NEDD8 is a small ubiquitin-like protein that cells attach to cullins to regulate them. The site considered here spans a face of its β-sheet, the neighboring loops and the long C-terminal extension present in this version of the sequence.

Target sequence: MLIKVKTLTGKEIEIDIEPTDKVERIKERVEEKEGIPPQQQRLIYSGKQMNDEKTAADYKIQGGSVLHLVLALRGGEVLHCPTSLLLTL

The binder was a nanobody of 121 residues, starting from this sequence: QVQLQESGGGLEQPGGSLRLSCATSGVTGTIAQEGWYRQAPGKQRELVATFDSKDLAFYADFVEGRFTISRDNAKNTVYLQMNGLRPEDTAVYYCHAIILYRRTRVLVQYWGQGTQVTVSS

Modelled complex:
């Protein structure tokens, strides 16, 4: 099924996932398109941060659902800026 | 030294309004993300509203049009206007920023200390 991810620059990307895919797999698809490592991604759906170990079905994600991506830096973490973000910032 | 200082929290009745302020200082890099998170007791910190790098606002779905993020660049201050407050909005609200330092090509996260918002009758 095709879903949309709205990035922090306002860009919407489409990714193809299965209901059984874990959120960590969704983040890998986002990395393929945007170059943002999964560890640096926070995905939000229906106002909740998504857990890497849960599946798309666990969040009732359907075709055409819109997820929101923000950067996730852990405490004390300094993040190397991905090229895609450097170019758009 | 980047500093984020929140103010404007307090006690309010359901249906009431509050305006939160976050004064920023010491910013020398490029702001990649700037906004508000909240954390209720026993819950994980969650995004409320943020500006992206193009100054477009994004809101969590639970906001449902009740909150508005805005910025006054002359004062280096970001606001969260909270209307239609509900008991479930009770939380500590945190100002948040992610700043790009181009010379070293790193992103660094900054948090304020938080301001308490309590909504009860």
């Amino acid at each position: 099924m095709l879903i949309k991810v709205k990035t922090l620059t306002g860009k919407e990307i489409e990714i193809d996932i299965e209901p059984t895919d874990k959120v960590e797999r969704i983040k890998e698809r986002v990395e393929e398109k945007e170059g943002i490592p999964p560890q640096q991604q926070r995905l939000i759906y229906s106002g909740k941060q998504m857990n890497d170990e849960k599946t798309a079905a666990d969040y009732k994600i359907q075709g055409g659902s819109v997820l929101h991506l923000v950067l996730a830096l852990r405490g004390g973490e300094v993040l190397h800026c991905p090229t895609s973000l450097l170019l758009t910032l | 030294q980047v500093q984020l200082q929140e103010s404007g929290g307090g006690l309010e009745q359901p249906g009431g309004s509050l305006r939160l302020s976050c004064a920023t200082s010491g910013v020398t890099g490029t702001i990649a993300q700037e906004g508000w998170y909240r954390q209720a007791p026993g819950k994980q910190r969650e995004l409320v509203a943020t500006f992206d790098s193009k100054d477009l606002a994004f809101y969590a779905d639970f906001v449902e049009g009740r909150f508005t993020i805005s910025r006054d660049n002359a004062k280096n201050t970001v606001y969260l206007q909270m209307n239609g407050l509900r008991p479930e909005d009770t939380a500590v609200y945190y100002c948040h920023a992610i700043i790009l330092y181009r010379r070293t090509r790193v992103l660094v996260q900054y948090w304020g200390q938080g301001t308490q918002v309590t909504v009860s009758s």

On the target, the sheet presents K6, I44, H68, V70 and L71, with L8 and T9 in an adjoining loop, and the extension runs through a short helix to L89. Numbering is sequential along each chain and follows no antibody scheme. All structures and binding outcomes below were computed, and none was measured. Each mutant was made from the parent sequence, meaning the best design up to that point.

## Mutant 1: I98Y

I98Y replaced an isoleucine in the binder's CDR3 with a larger, aromatic tyrosine. The starting design could not be placed reliably on NEDD8, so I98 had no contacts to assign. Predicted affinity fell. The mutant's position was uncertain too, leaving no contacts to explain the decline, and the starting design remained the parent sequence.

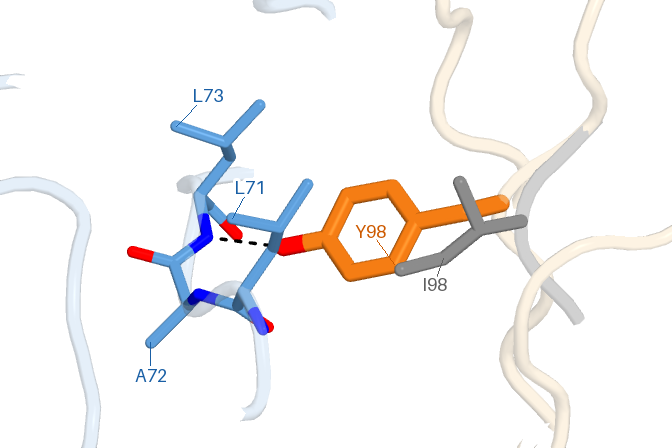
I98Y beside target residues L71, A72 and L73, with the old side chain in gray, the new one in orange and the target's residues in blue. The close-ups each come from a single predicted structure, whose polar contacts are dashed; the discussion ignores those that don't recur across predictions.

## Mutant 2: F58L

In CDR2, F58L exchanged a phenylalanine, whose contacts were likewise unknown, for leucine. Predicted affinity rose sharply. The nanobody now took up a well-defined position, with L58 resting against the target's I44 and H68. Leucine is hydrophobic like phenylalanine but smaller and more flexible, so it probably fitted this part of the sheet where a rigid ring could not. F58L was carried forward.

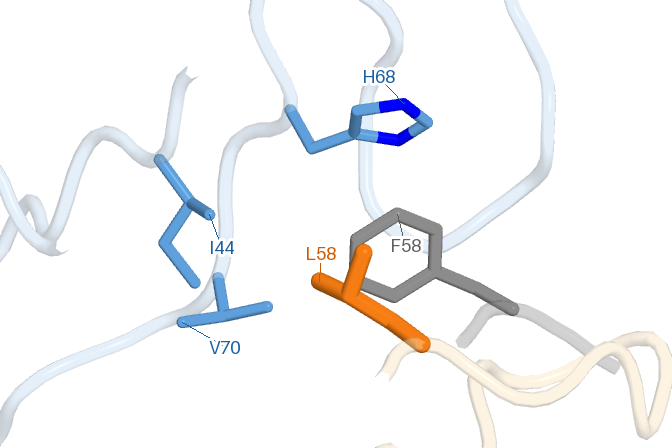
F58L with target residues I44, H68 and V70.

## Mutant 3: Q33L/L107V

Q33 in CDR1 lay against the target's V70 and hydrogen-bonded to the backbone of its L71. L107 in CDR3 touched target residues L79 and C81 and paired backbone to backbone with L79. Q33L/L107V was predicted to be severely damaging, and no reliable complex emerged. Leucine cannot make glutamine's side-chain hydrogen bond, and valine has less reach than leucine, so either change could have been responsible. Neither was kept.

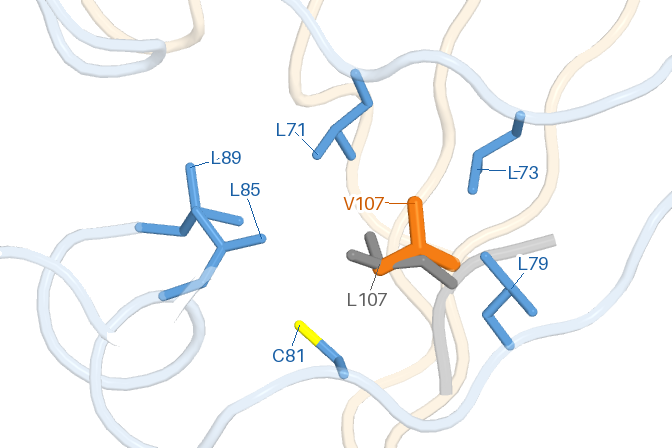
L107V among target residues including L73, L79 and C81.

## Mutant 4: A32V/Q33I

A32V/Q33I put β-branched side chains at adjacent CDR1 positions. A32 had touched the target's L89, while Q33 had engaged its V70 and L71. The pair was computed to be highly unfavorable, and the parent sequence stayed. The mutant had no clear placement on the target. Valine may have crowded a space suited to alanine, and isoleucine, like leucine before it, could not supply the hydrogen bond at position 33.

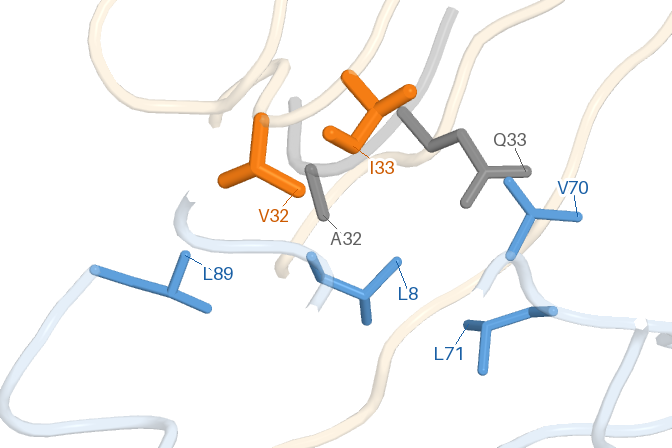
A32V and Q33I with target residues L8, V70, L71 and L89.

## Mutant 5: K54E

K54E reversed the charge of a CDR2 lysine that leaned on the target's T9. Predicted affinity fell, and the change was dropped. Glutamate still touched T9, so the contacts did not account for the loss. A less suitable charge in this region is one possibility.

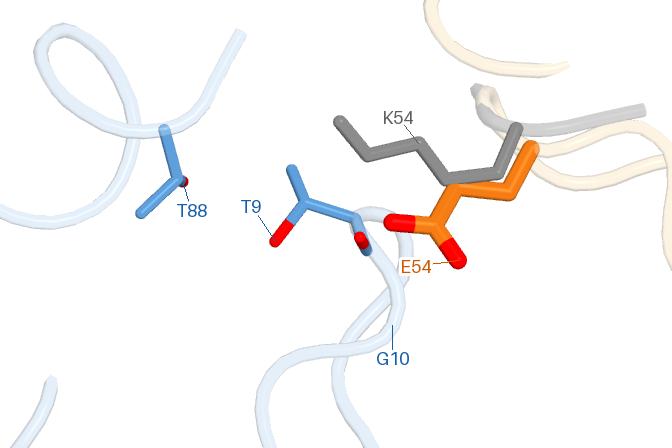
K54E near target residues T9, G10 and T88.

## Mutant 6: R102N

R102N shortened and neutralized a CDR3 arginine that hydrogen-bonded to the backbone of L89, the target's last residue. This change alone made predicted affinity fall steeply, and R102 was retained. With asparagine, the complex was no longer well defined. Arginine's length probably let it reach the end of the target chain, where its positive charge may also have complemented the terminal carboxylate.

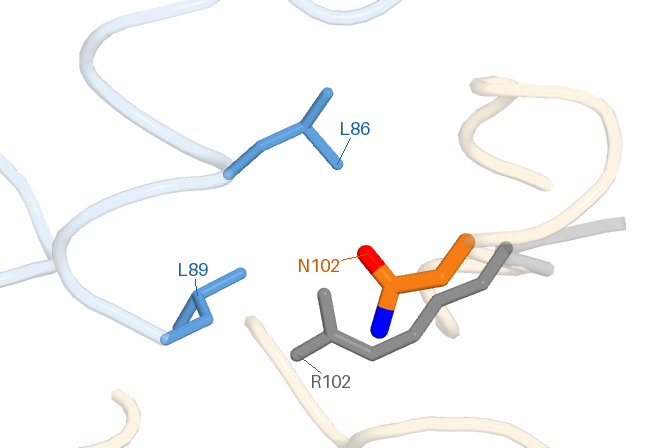
R102N with target residues L86 and L89.

## Mutant 7: S53Q/L100Q

S53Q/L100Q introduced glutamine into both CDR2 and CDR3. S53 had hydrogen-bonded to the backbone of the target's L8, and L100 had nestled among its C81, L86 and L89. The combination was predicted to be very damaging and was discarded. No dependable contacts could be read from the mutant. A polar amide would be a poor match for the hydrophobic cluster around position 100, although extra bulk at position 53 could also have contributed.

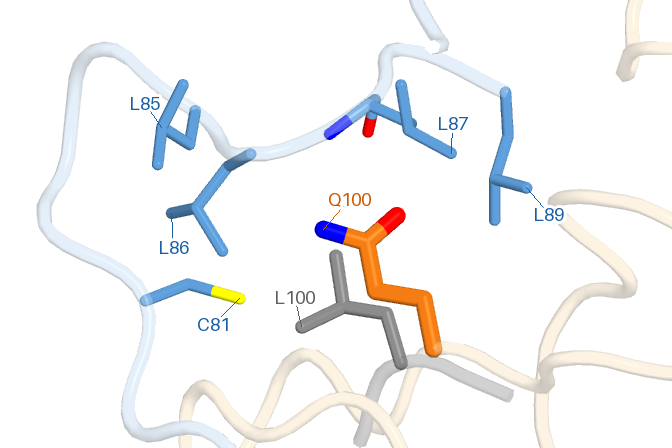
L100Q among target residues including C81, L86 and L89.

## Mutant 8: S53T/R102I/R105H

S53T/R102I/R105H altered the serine bonded to the target's L8, the arginine bonded to its L89, and another CDR3 arginine. That residue, R105, lay along the target's H80, T83 and L86, hydrogen-bonding through its backbone to H80 and C81 and through its side chain to C81 and T83. Predicted affinity fell far below that of the parent sequence, which was kept. The binding arrangement became uncertain. Losing R102 had been costly by itself, so this result said little about threonine or histidine.

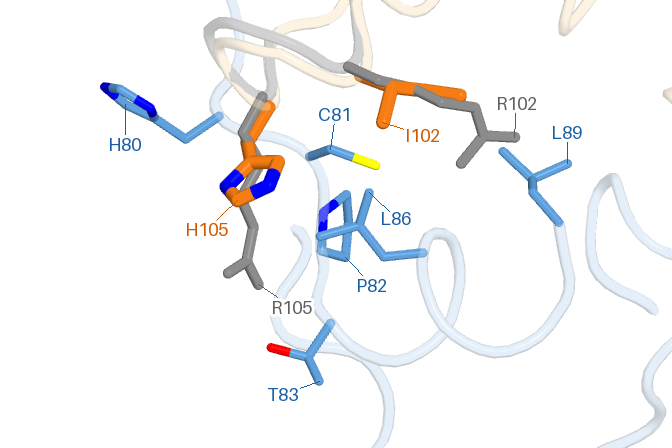
R105H and R102I with target residues including H80, C81, T83 and L89.

## Mutant 9: K54E/R105E/L107I

K54E/R105E/L107I combined two charge reversals with a shift in side-chain branching. In the parent sequence, K54 touched the target's T9, R105 engaged its stretch from H80 to L86, and L107 met its L79 and C81. The set was computed to be strongly unfavorable and went no further. The nanobody could not be positioned with confidence. K54E had already lowered predicted affinity alone, and the CDR3 changes probably added to that by disturbing contacts with the extension.

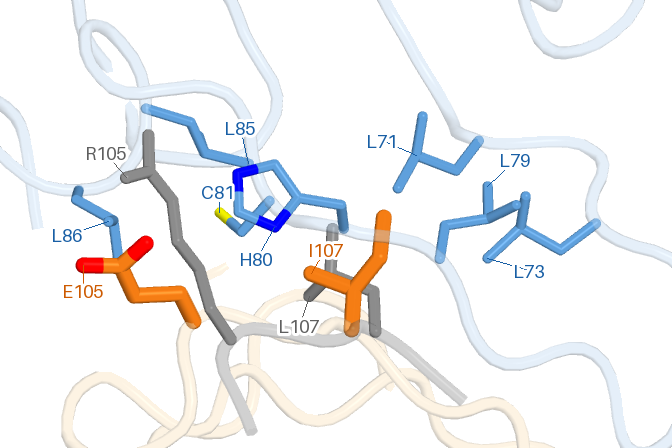
L107I and R105E with target residues including L79, H80, C81 and L86.

## Mutant 10: S53D/L58I/R105M

S53D/L58I/R105M reached across the site: S53 had bonded to the target's L8, L58 had covered its I44 and H68, and R105 had bonded to its H80, C81 and T83. A large fall in predicted affinity followed, leaving the parent sequence in place. No convincing complex was found. Methionine is long but lacks arginine's hydrogen-bond donors, aspartate may sit poorly near a backbone carbonyl, and isoleucine is shaped differently from leucine. Any of these might have mattered.

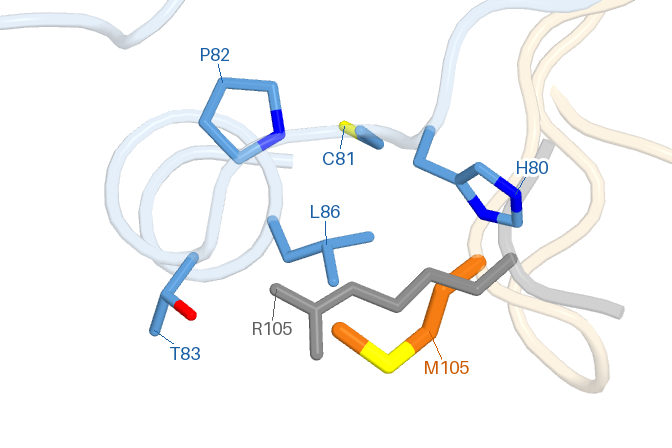
R105M with target residues H80, C81, P82, T83 and L86.

## Mutant 11: L58F/I98G

L58F/I98G restored phenylalanine where leucine met the target's I44 and H68, and removed the CDR3 side chain that touched its L71 and L73. The mutant was predicted to be heavily damaging and was set aside. Like the starting design, it had no settled position on NEDD8. Undoing F58L may have been enough, so the cost of glycine's lost packing and added flexibility could not be separated out.

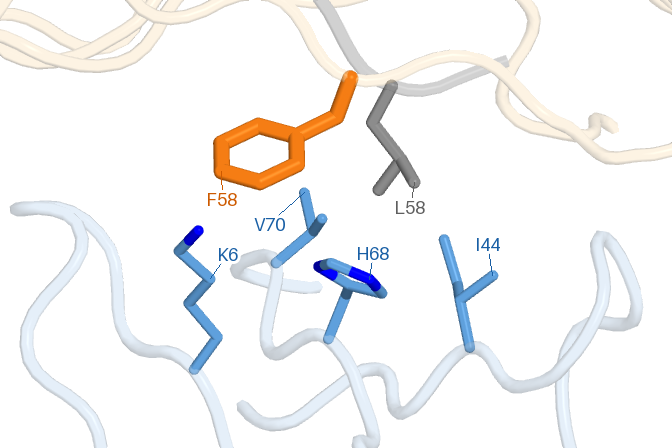
L58F with target residues K6, I44, H68 and V70.

## Mutant 12: A32V/R105K/Q109K

A32V/R105K/Q109K enlarged the alanine beside the target's L89 and placed two lysines in CDR3. One replaced the arginine lying along the extension, and the other replaced a glutamine that touched the target's L73 and hydrogen-bonded to its backbone. Predicted affinity fell sharply, and none of the changes was kept. The mutant's contacts could not be established. Crowding at position 32 or altered hydrogen bonding in CDR3 could have been the cause.

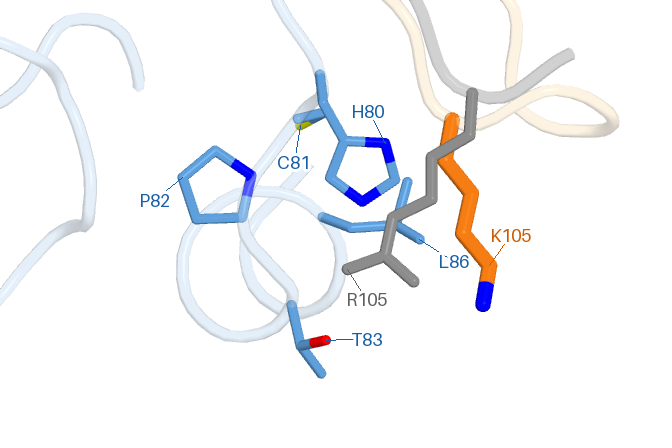
R105K beside target residues H80, C81, P82, T83 and L86.

## Mutant 13: D52E/L56Q/R105K

D52E/L56Q/R105K joined two CDR2 changes with lysine at position 105. D52 had rested on the target's L8, L56 had only grazed its K6, and R105 had bonded to its H80, C81 and T83. Together they were computed to be favorable, and the mutant became the parent sequence.

E52 now reached the target's K6 and H68, forming a salt bridge with the first and a hydrogen bond with the second, while Q56 stayed marginal. K105 kept the backbone bonds and the packing against target H80 and L86, but lost arginine's side-chain bonds to C81 and T83. The binder's S53 also gave up a hydrogen bond to L8, and its K54 left T9. Glutamate's extra reach plausibly outweighed these losses, though D52E was never tested alone.

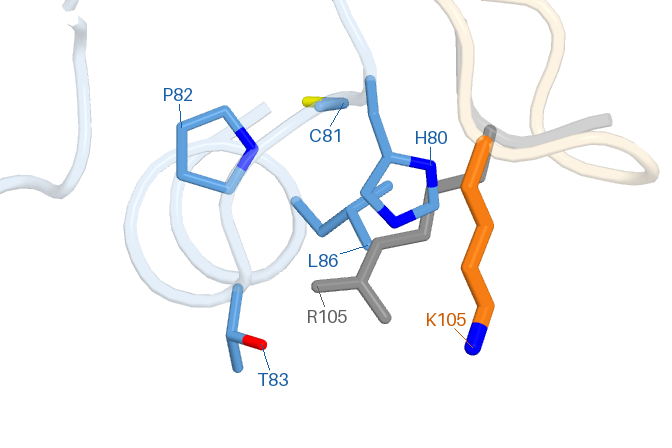
R105K with target residues H80, C81, P82, T83 and L86.

## Mutant 14: E52L/K54E/V106I

E52L/K54E/V106I replaced the glutamate engaging the target's K6 and H68, a lysine now without a steady partner, and a CDR3 valine that brushed target residues L79 to C81. This was predicted to be severely damaging, so the parent sequence stood.

L52 made only glancing contacts with the sheet and adjoining loop, and E54 found no lasting partner. I106 gained packing against the target's V78, but the binder's K105 lost its backbone bond to H80. Removing the salt bridge and hydrogen bond at position 52 seems the likeliest cause, with K54E possibly adding to it.

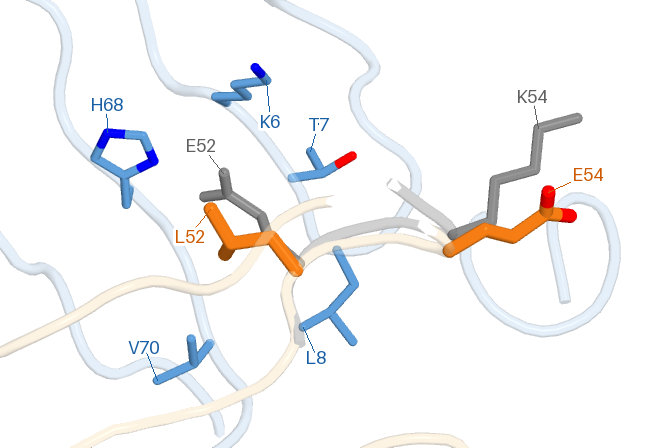
E52L and K54E with target residues K6, T7, L8, H68 and V70.

## Mutant 15: K105R/V106L

K105R/V106L changed neighbors in CDR3. K105 had lain against the target's H80 and L86 and hydrogen-bonded only through its backbone, while V106 had hardly reached the extension. Predicted affinity rose, and both changes were carried forward.

R105 recovered the side-chain bonds to the target's T83 and the backbone of C81, although the backbone bond to H80 was absent. L106 settled against the target's V78 and H80. Arginine's richer hydrogen bonding and leucine's longer reach may both have helped, in unknown shares.

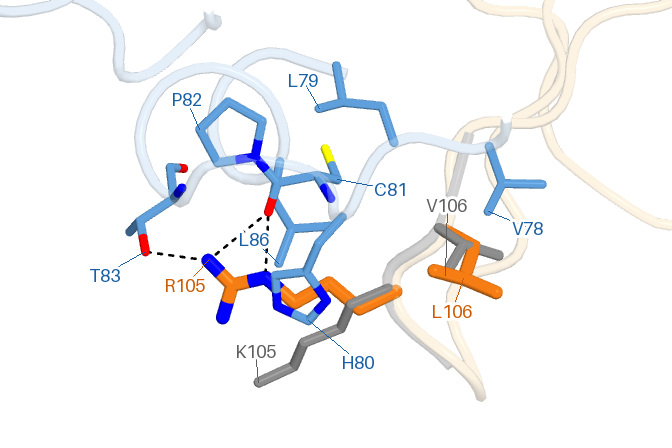
K105R and V106L with target residues including V78, H80, C81, T83 and L86.

## Mutant 16: L58D/L100V/L107S

L58D/L100V/L107S replaced three binder leucines. L58 had covered the target's I44 and H68, L100 its C81, L86 and L89, and L107 its L79 and C81. The result was computed to be highly unfavorable and was not kept. No trustworthy placement remained, probably because charged, shorter and polar side chains weakened hydrophobic packing on the sheet and the extension at once.

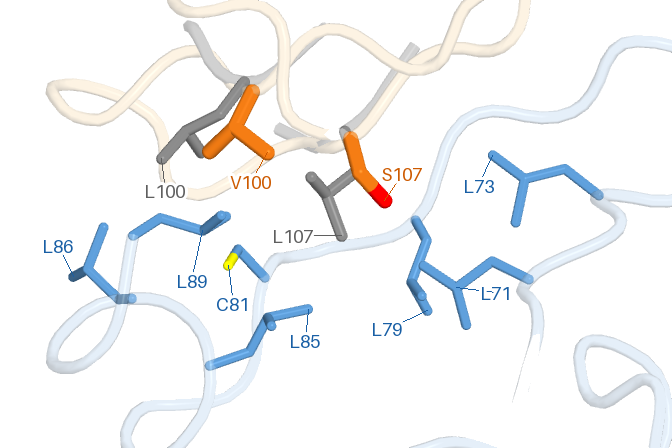
L107S and L100V, laid onto the parent sequence's pose, with target residues including L79, C81, L86 and L89.

## The resulting design

The best design was mutant 15, which differed from the start by D52E/L56Q/F58L/V106L. Its predicted affinity was far higher than the starting design's, and its modelled interface was well defined.

Final sequence: QVQLQESGGGLEQPGGSLRLSCATSGVTGTIAQEGWYRQAPGKQRELVATFESKDQALYADFVEGRFTISRDNAKNTVYLQMNGLRPEDTAVYYCHAIILYRRTRLLVQYWGQGTQVTVSS

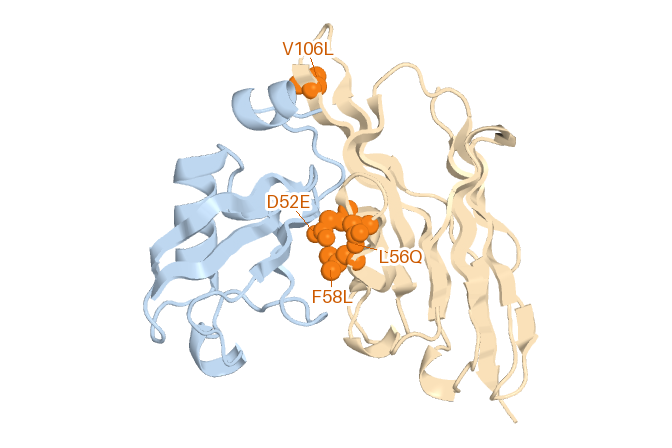
The whole final complex, with the target in pale blue, the binder in pale orange and the side chains that differ from the start as orange spheres.

## What this target wants

On the sheet, the predictions favored leucine at binder position 58, against the target's I44 and H68, the only gain traced to a single change. They also favored designs with glutamate at 52, long enough to reach the target's K6 and H68. Binder Q33 and Q109 supplied amides that bonded to the target backbone at L71 and L73, and I98 added hydrophobic contact with L71. In the framework, L47 touched the target's I44 and D61 formed a salt bridge with its K48, though neither was varied.

Along the extension, the predictions favored leucines at binder positions 100, 106 and 107, a small alanine at 32, and arginines at 102 and 105 for long-reaching hydrogen bonds. Lysine at 105 was compatible with one improved design. Binder positions 105 and 107 also paired backbone to backbone with the target's C81 and L79. A form of NEDD8 without this extension would offer none of these contacts.

The clearest things to avoid were phenylalanine at 58, asparagine at 102 and, less severely, glutamate at 54. Tyrosine at 98 was also unfavorable, but was tried only in the starting design. On the weaker evidence of combined changes, the predictions favored keeping hydrogen-bonding side chains at 33 and 52, and keeping polar or shortened ones away from the leucines at 58, 100 and 107.